# Edits to a nanobody designed against a TetR-family regulator

The target was a TetR-family transcriptional regulator from the Terrabacteria group.

Target sequence: MSNLTLNQVVRESITEALLRLMRNKEFGKIKIKEITDLAGVGRVSFYRNFGSKKEVVIQQLNEITKKWCCIHHDQLHGFKDYLPLLEELKPILVVLKMSNSTNLLYDYLYKSLLPKMDNPRKGYVLEMYAGMFFGIMNHWMRNGFKENQEELRDYLNCFDKYPLEKEIL

Starting nanobody, numbered sequentially: QVQLQESGGGLVQPGGSLRLSCAASGDIFNVLQMGWYRQSPGKQRELVATINLFGIKLHVYSVKGRFTISRENAKNAWYLQMNSLKPEDTGVYYCHADVNFDGESWGQGTQVTVSS

The two are predicted to dock like this:
């Protein structure tokens, strides 16, 4: 059993509560009170940990992605090397689809790929990557997640000749 | 809140090397991207390098081939390996993080001086 801080326990309870609500309700209609009631915490505790319910989702996306990328970073050379991350993300992708909030996925990809930019060329490349990751995940969601990893790799063979640029100037 | 602490600055001769370290603490799950900035006396703080969660690195042209940003997610730490240092690299180097959509955090800065 890992040692979690009280704040980590509160954050996890809030996240679990929000994701459960998103299975049954449109994201925009979920009230902070519903989240805090289900999580068993006060409204003050919510705002000590998150600025908004949107941030709860973004932090969960980031936590999953960060953990996966940390484990696999030496193996990530091309675009298709990221396809197994989709399996780690699937539970949250399901609730994003169910709650009509797939825009949060794009917001996350945009913010996680594009630093503050002062060069238009770099912005185009990185936003194109965000769009590519989003398009694959969004289409998979629209198809009801029916394709397995072998099928996705096969369908995306066109990317074999377009490596992901890891050093942007 | 995310707190950043730099270390590894110092005095080196031209052609020498330094490795800057940045340790993040606090609400680190909010960190989306990490960067290094530097500031020479009388000048504005300027970007040196960034790295994102996907391992994509950006280095400004003036340090290309000489500096390398890297990260160690298990320690919530980021590094700047600085090789072939020039007197023009002298300045205070700041660790920087993009947090959430609108926030940022800065370290206190560490001095790098390149001189004979």
């Amino acid at each position: 059993m890992s040692n979690l801080t009280l704040n980590q326990v509160v954050r996890e309870s809030i996240t679990e509560a929000l994701l459960r609500l998103m299975r049954n309700k449109e994201f925009g209609k979920i009230k902070i009170k519903e989240i805090t009631d289900l999580a068993g915490v006060g409204r003050v505790s919510f705002y000590r940990n998150f600025g908004s319910k949107k941030e709860v989702v973004i932090q969960q996306l980031n936590e999953i992605t960060k953990k996966w990328c940390c484990i696999h970073h030496d193996q990530l050379h091309g675009f298709k090397d990221y396809l197994p991350l989709l399996e780690e993300l699937k539970p949250i992708l399901v609730v994003l689809k169910m709650s009509n909030s797939t825009n949060l996925l794009y917001d996350y990809l945009y913010k996680s790929l594009l630093p503050k930019m002062d060069n238009p060329r770099k912005g185009y490349v990185l936003e194109m990557y965000a769009g590519m990751f989003f398009g694959i995940m969004n289409h998979w969601m629209r198809n009801g997640f029916k394709e397995n990893q072998e099928e996705l790799r096969d369908y995306l063979n066109c990317f074999d000749k377009y490596p992901l640029e890891k050093e942007i100037l | 809140q995310v707190q950043l602490q730099e270390s590894g600055g110092g005095l080196v001769q031209p052609g020498g090397s330094l490795r800057l370290s940045c340790a993040a603490s606090g609400d680190i799950f909010n960190v989306l991207q990490m960067g290094w900035y530097r500031q020479s006396p009388g000048k504005q703080r300027e970007l040196v390098a960034t790295i994102n969660l996907f391992g994509i690195k950006l280095h400004v042209y003036s340090v290309k081939g000489r500096f390398t940003i890297s990260r160690e997610n298990a320690k919530n730490a980021w590094y700047l390996q600085m090789n072939s240092l020039k007197p023009e690299d002298t300045g205070v180097y700041y660790c920087h993080a993009d947090v959430n959509f609108d926030g940022e955090s800065w370290g206190q800065g560490t001095q790098v001086t390149v001189s004979s």

All structures and effects on binding described here were computational predictions, and none was measured.

1. Changing binder asparagine 52 to threonine was predicted to impair binding relative to the starting design, which remained the baseline. In CDR2, Asn52 had hydrogen-bonded to the backbone of target Leu113. The variant could not be placed reliably, perhaps because the shorter threonine fell short of that bond.

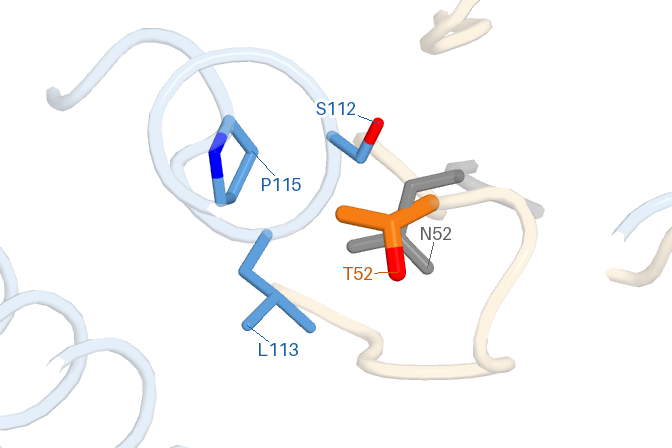
Asparagine 52 to threonine, with the old side chain gray, the new one orange, and target Ser112, Leu113 and Pro115 blue. Throughout, dashed lines are the polar contacts of just the one model drawn; the discussion ignores those that don't recur across predictions.

2. Together, the CDR2 edits leucine 53 to phenylalanine, phenylalanine 54 to alanine and isoleucine 56 to glycine were expected to hurt. Leu53 had rested against target Lys66, Phe54 against Thr65, Tyr82, Ser112 and Leu113, and Ile56 against Leu126, Tyr129, Lys166 and Ile168. No dependable complex emerged, plausibly because alanine and glycine removed much of the loop's nonpolar surface.

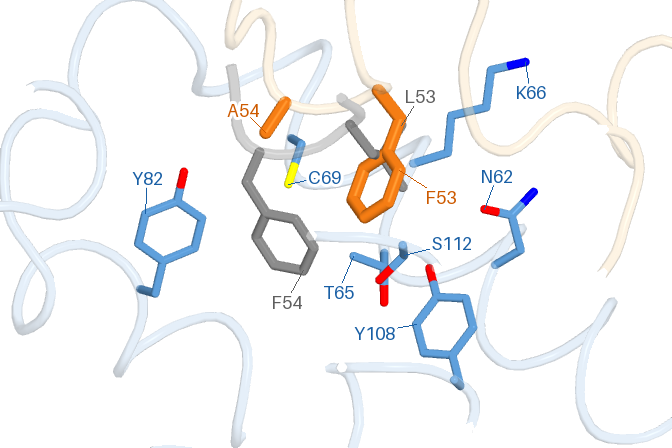
Leucine 53 to phenylalanine and phenylalanine 54 to alanine, with target Thr65, Lys66 and Tyr82.

3. Predicted affinity was lower with binder isoleucine 56 to arginine. The binding orientation became uncertain, suggesting that a long, charged side chain was poorly suited to the nonpolar surface of target Leu126, Tyr129 and Ile168.

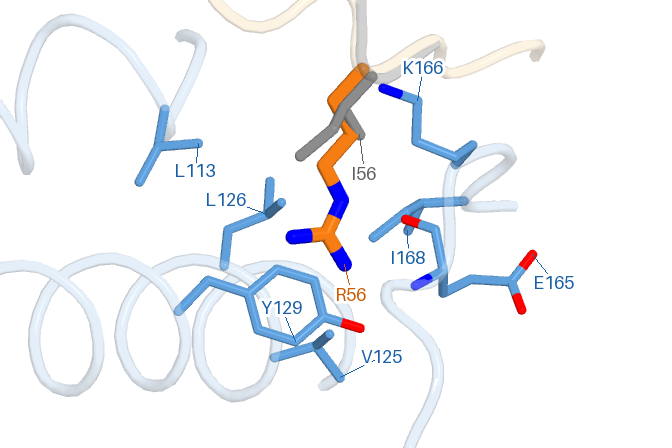
Isoleucine 56 to arginine, overlaid on the earlier pose, with target Leu126, Tyr129 and Ile168.

4. Binder isoleucine 28 to glutamine, phenylalanine 54 to glutamine and leucine 58 to arginine were jointly predicted to be deleterious. Ile28 had only grazed target Lys66, but Phe54 had lain against target Tyr82 and Leu113, and Leu58 against Pro115, Met117 and Lys122. Making those side chains polar may explain why the variant had no clear placement.

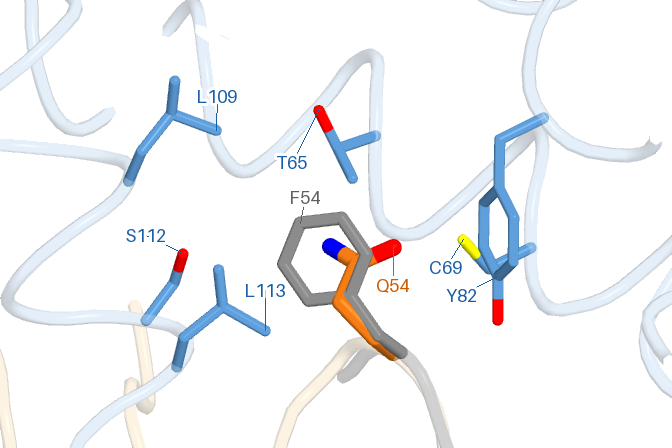
Phenylalanine 54 to glutamine, overlaid on the earlier pose, with target Thr65, Tyr82 and Leu113.

5. Binder aspartate 27 to phenylalanine, leucine 32 to proline and glutamate 104 to isoleucine were predicted to diminish binding. The edits removed the charges through which Asp27 paired with target Arg11 and Glu104 with target Lys116, and proline may have distorted CDR1. The modelled complex was too uncertain to separate these effects.

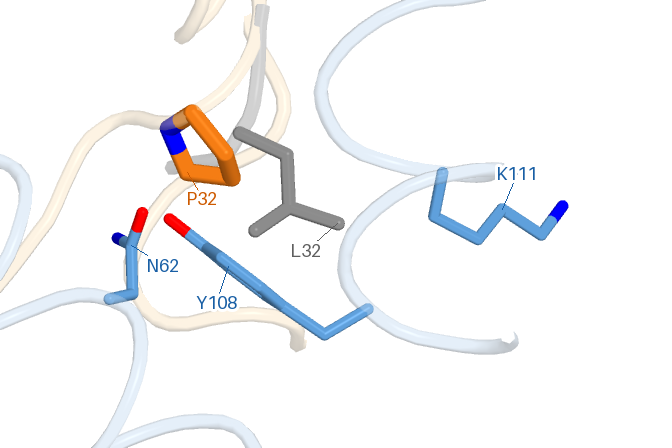
Leucine 32 to proline, overlaid on the earlier pose, with target Asn62, Tyr108 and Lys111.

6. Leucine 32 to asparagine in CDR1 was predicted to improve binding and entered the baseline. Leucine had contacted target Asn62, Tyr108 and Lys111, whereas asparagine hydrogen-bonded to Asn62, suggesting that an amide better matched this polar neighbor. The backbone bonds of binder Phe29 and Val31 also moved from target Asn62 to Lys66.

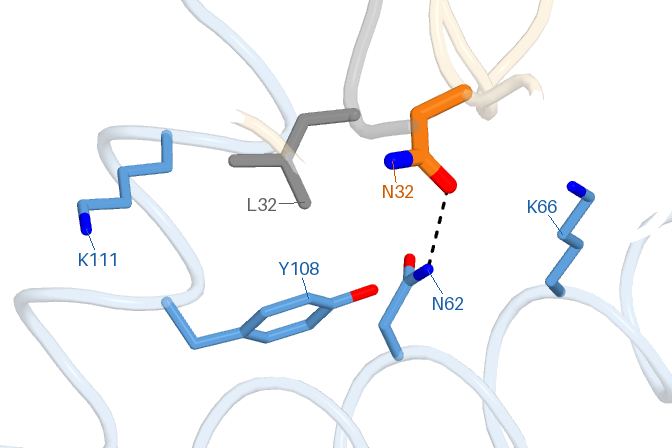
Leucine 32 to asparagine, with target Asn62, Lys66, Tyr108 and Lys111.

7. Glycine 55 to tryptophan in CDR2 was expected to help and was carried forward. Glycine had scarcely reached target Lys166, while the indole lay against Cys69, Cys70 and His73 on a target helix. Covering this surface probably outweighed the loss of a backbone hydrogen bond from binder Phe54 to target Lys166.

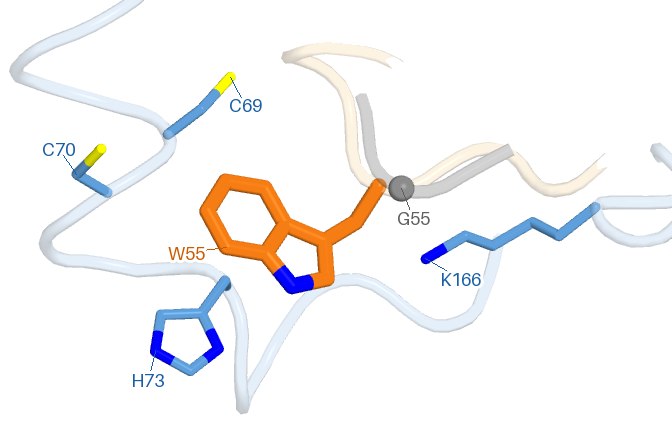
Glycine 55 to tryptophan, with target Cys69, Cys70 and His73.

8. With the CDR2 edits tryptophan 55 to isoleucine, leucine 58 to tyrosine and histidine 59 to leucine, predicted affinity was far lower than the baseline's. Ile55 met target Leu76 instead of the helical patch, and Tyr58 exchanged target Met117 and Ile168 for Leu169. Position 59 lost its main-chain hydrogen bond with target Ile168. Any of these losses could have contributed.

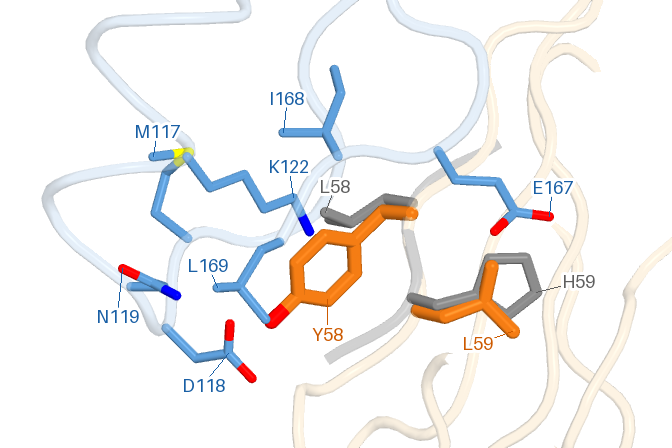
Leucine 58 to tyrosine and histidine 59 to leucine, with target Met117, Lys122, Ile168 and Leu169.

9. Binder phenylalanine 29 to tyrosine, asparagine 30 to glycine and leucine 53 to valine were predicted to boost binding, and all joined the baseline. Tyr29 kept its backbone bond to target Lys66, leaned against Arg11 and hydrogen-bonded to Glu63, a natural partner for its hydroxyl. Gly30 gave up only a marginal contact. Val53 touched target Lys66 as well as Thr65 and Ser112, and binder Phe54 reached target Phe133. No edit could be credited alone.

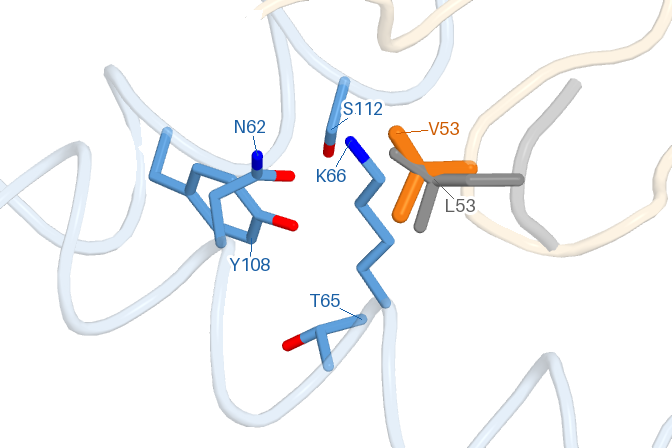
Leucine 53 to valine, with target Thr65, Lys66 and Ser112.

10. Binder asparagine 32 to serine, asparagine 52 to glutamine and phenylalanine 54 to leucine were predicted to impair binding severely. Asn32 had hydrogen-bonded to target Asn62 and Lys66, and Asn52 to the target Leu113 backbone, while Phe54 had sat among target Tyr82, Leu113 and Phe133. Although each edit preserved polarity, no reliable arrangement was found, suggesting that length or shape mattered at one or more of these sites.

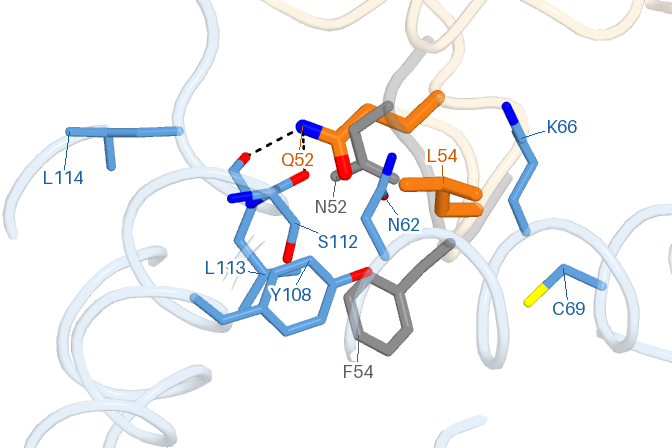
Phenylalanine 54 to leucine and asparagine 52 to glutamine, with target Ser112, Leu113 and Leu114.

11. The combination of binder valine 53 to proline, phenylalanine 54 to tyrosine and glycine 103 to histidine was expected to hurt. Pro53 lost contact with target Thr65, and Tyr54 gained a hydrogen bond to target Ser112 but no longer reached Phe133. His103 found no lasting partner. Proline's rigidity or a hydroxyl in a partly nonpolar site may have disturbed the fit.

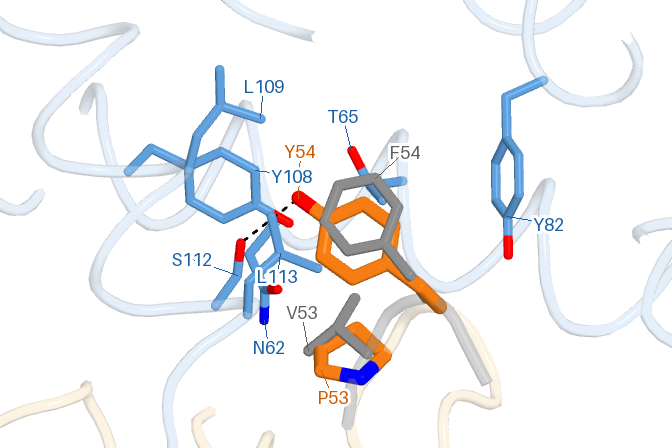
Phenylalanine 54 to tyrosine and valine 53 to proline, with target Thr65, Tyr82 and Ser112.

12. Valine 31 to isoleucine in CDR1 was predicted to be deleterious. Its backbone bond switched from target Lys66 to Asn62, and binder Asn32 lost its hydrogen bonds to both. Because position 31 bonded through its main chain, the extra bulk probably acted indirectly by shifting the loop.

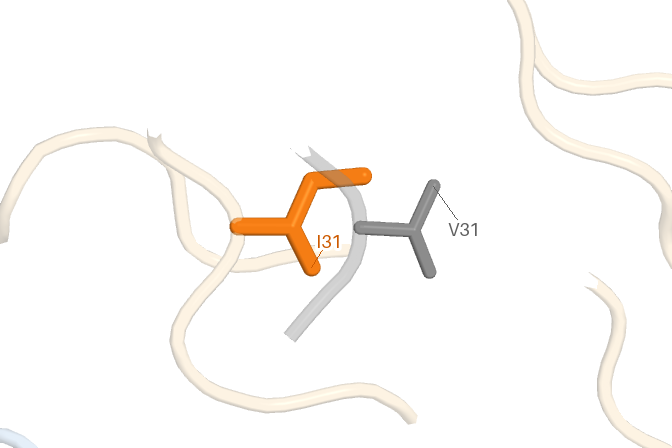
Valine 31 to isoleucine, with no target residue near enough to draw.

13. Binder asparagine 52 to threonine, repeated on the current baseline, was again predicted to diminish binding. Thr52 touched target Pro115 but lacked the hydrogen bond to the Leu113 backbone, and binder Val53 and Phe54 lost target Ser112 and Phe133, respectively. Asparagine's reach therefore seemed to help seat CDR2.

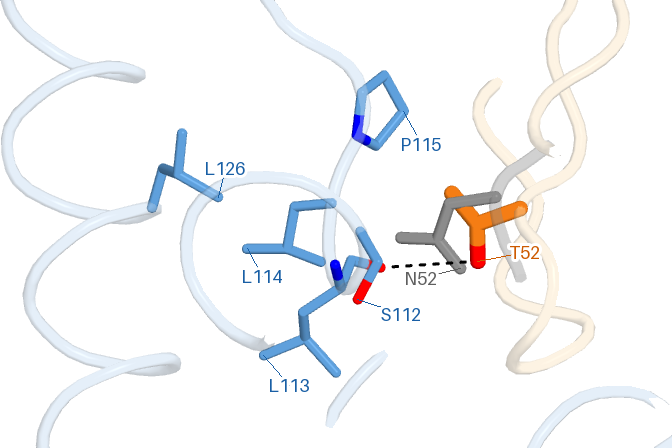
Asparagine 52 to threonine, with target Ser112, Leu113 and Pro115.

14. Predicted affinity was lower after the CDR3 edit phenylalanine 101 to alanine. The ring had contacted target Ile58, Asn62, Tyr108, Lys111 and Ser112, whereas alanine made only a backbone hydrogen bond to Lys111. Binder Asn32 also lost its hydrogen bonds. A methyl group was presumably too small to cover this patch.

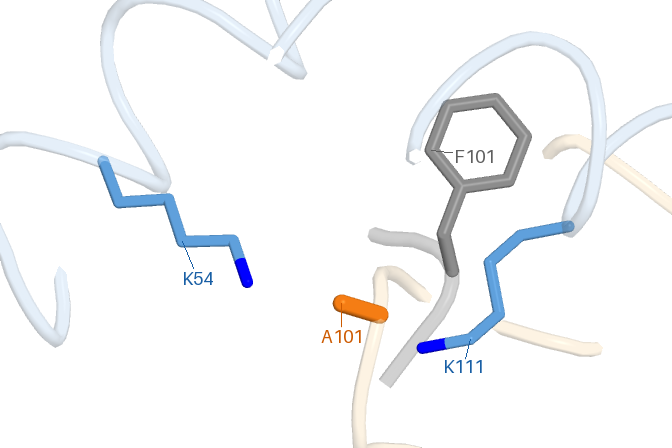
Phenylalanine 101 to alanine, with the old binder overlaid on the new pose beside target Lys54 and Lys111.

15. Binder phenylalanine 101 to leucine was predicted to be roughly neutral, and the baseline stayed unchanged. Leucine retained target Ile58, Tyr108 and Lys111 and added Asp107. Set beside the alanine result, this suggested that nonpolar bulk mattered more than aromaticity.

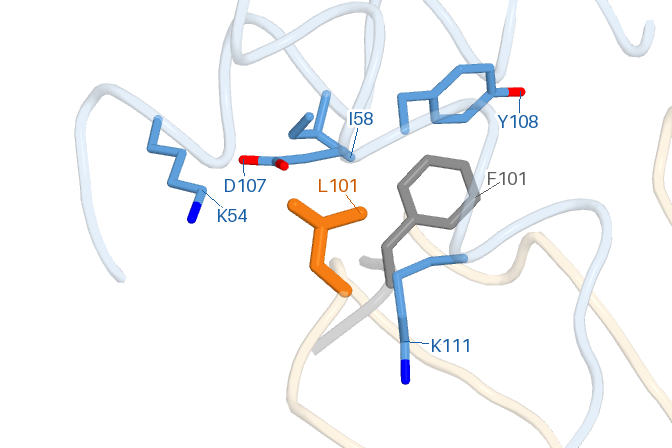
Phenylalanine 101 to leucine, with the old binder overlaid on the new pose beside target Ile58, Tyr108 and Lys111.

16. Binder tyrosine 29 to glutamine, asparagine 32 to arginine and isoleucine 56 to valine were together expected to hurt. Gln29 stayed against target Arg11 but lacked the bond to Glu63. Arg32 turned from target Asn62 and Lys66 toward Tyr108 and Lys111, and binder Asn52 lost its bond to target Leu113. Val56 kept target Lys166 and added Ile168, so the lost hydrogen bonds seemed the likelier cause, although no edit was isolated.

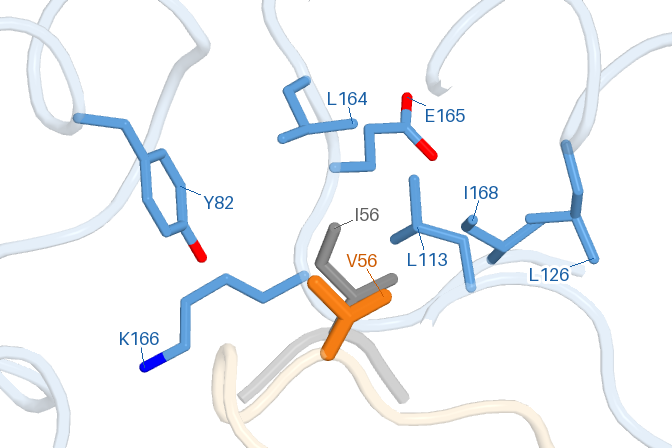
Isoleucine 56 to valine, with target Lys166 and Ile168.

17. On this baseline, binder isoleucine 56 to arginine was predicted to impair binding, as in trial 3. The side chain moved from target Lys166 to Tyr82 without forming a salt bridge, and CDR1 hydrogen bonds to target Asn62 and Lys66 were rearranged. An unpaired charge may have been costly here.

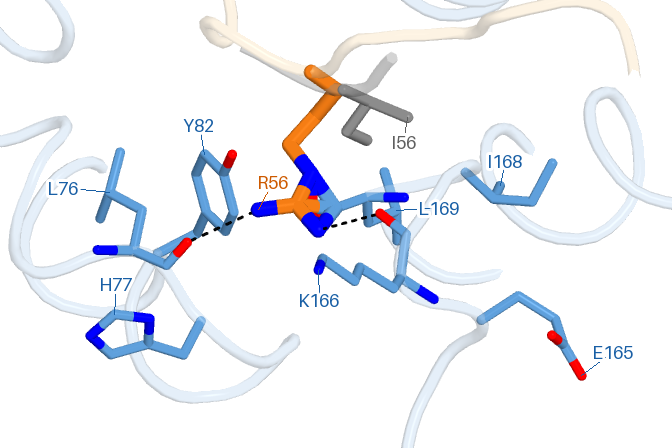
Isoleucine 56 to arginine, with target Tyr82, Glu165 and Lys166.

18. The CDR3 edits asparagine 100 to valine, phenylalanine 101 to isoleucine and glycine 103 to arginine were predicted to be beneficial and were kept. Asn100 had only brushed target Gln59, but Val100 settled against Ile58, Gln59, Asn62 and Tyr108, taking over much of the phenylalanine's site. Ile101 lay against target Glu55 and Gln59, while Arg103 had no persistent contact. Binder Asp27 regained its salt bridge with target Arg11, although CDR1 lost hydrogen bonds to target Lys66. Broader nonpolar coverage may explain the joint gain.

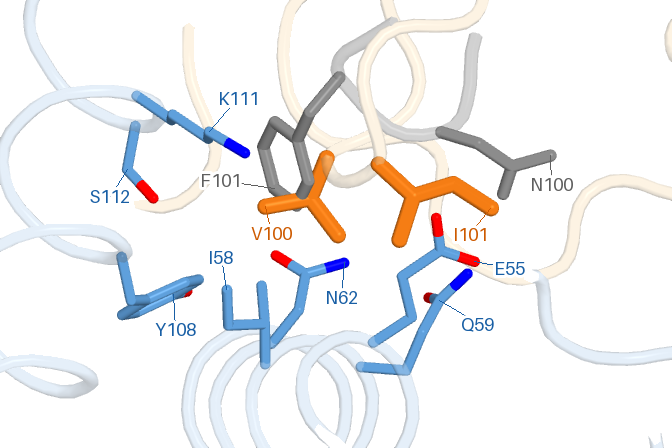
Phenylalanine 101 to isoleucine and asparagine 100 to valine, with target Glu55, Ile58, Gln59 and Tyr108.

The design from trial 18 was the best overall, with a confidently modelled interface and far higher predicted affinity than the start. It carried Tyr29, Gly30, Asn32, Val53, Trp55, Val100, Ile101 and Arg103 from trials 6, 7, 9 and 18.

Final nanobody: QVQLQESGGGLVQPGGSLRLSCAASGDIYGVNQMGWYRQSPGKQRELVATINVFWIKLHVYSVKGRFTISRENAKNAWYLQMNSLKPEDTGVYYCHADVVIDRESWGQGTQVTVSS

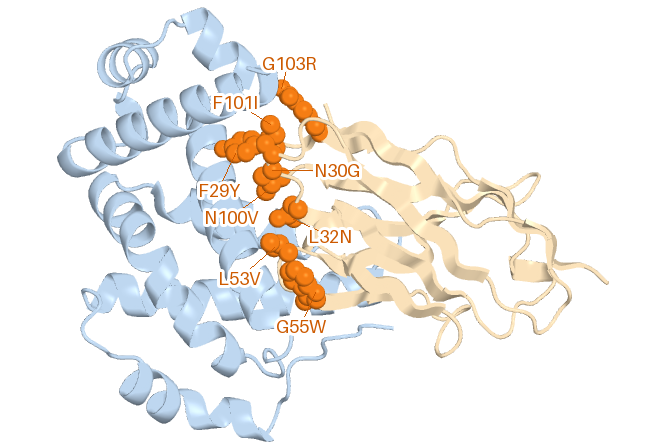
The final complex, with the target pale blue, the binder pale orange and side chains that differ from the start as orange spheres.

The predictions favored a largely nonpolar CDR2: Phe54 against target Thr65, Tyr82, Ser112 and Leu113, a broad tryptophan ring at binder position 55 over target Cys69, Cys70 and His73, and isoleucine at binder position 56. In CDR3 they favored nonpolar bulk against target Ile58 and Tyr108, supplied from either position 100 or 101. Short amides suited the polar sites, with binder Asn32 bonding to target Asn62 and binder Asn52 to the target backbone around Ser112 and Leu113. Binder Tyr29 covered target Arg11 and Glu63, while binder Asp27 and Glu104 paired with target Arg11 and Lys116. Support for these last positions and for Phe54 came only from contacts and combined edits.

The predictions disfavored binder threonine at 52, arginine at 56, isoleucine at 31 and alanine at 101, each tested alone, as well as every combination that replaced Phe54, Trp55 or Asn32.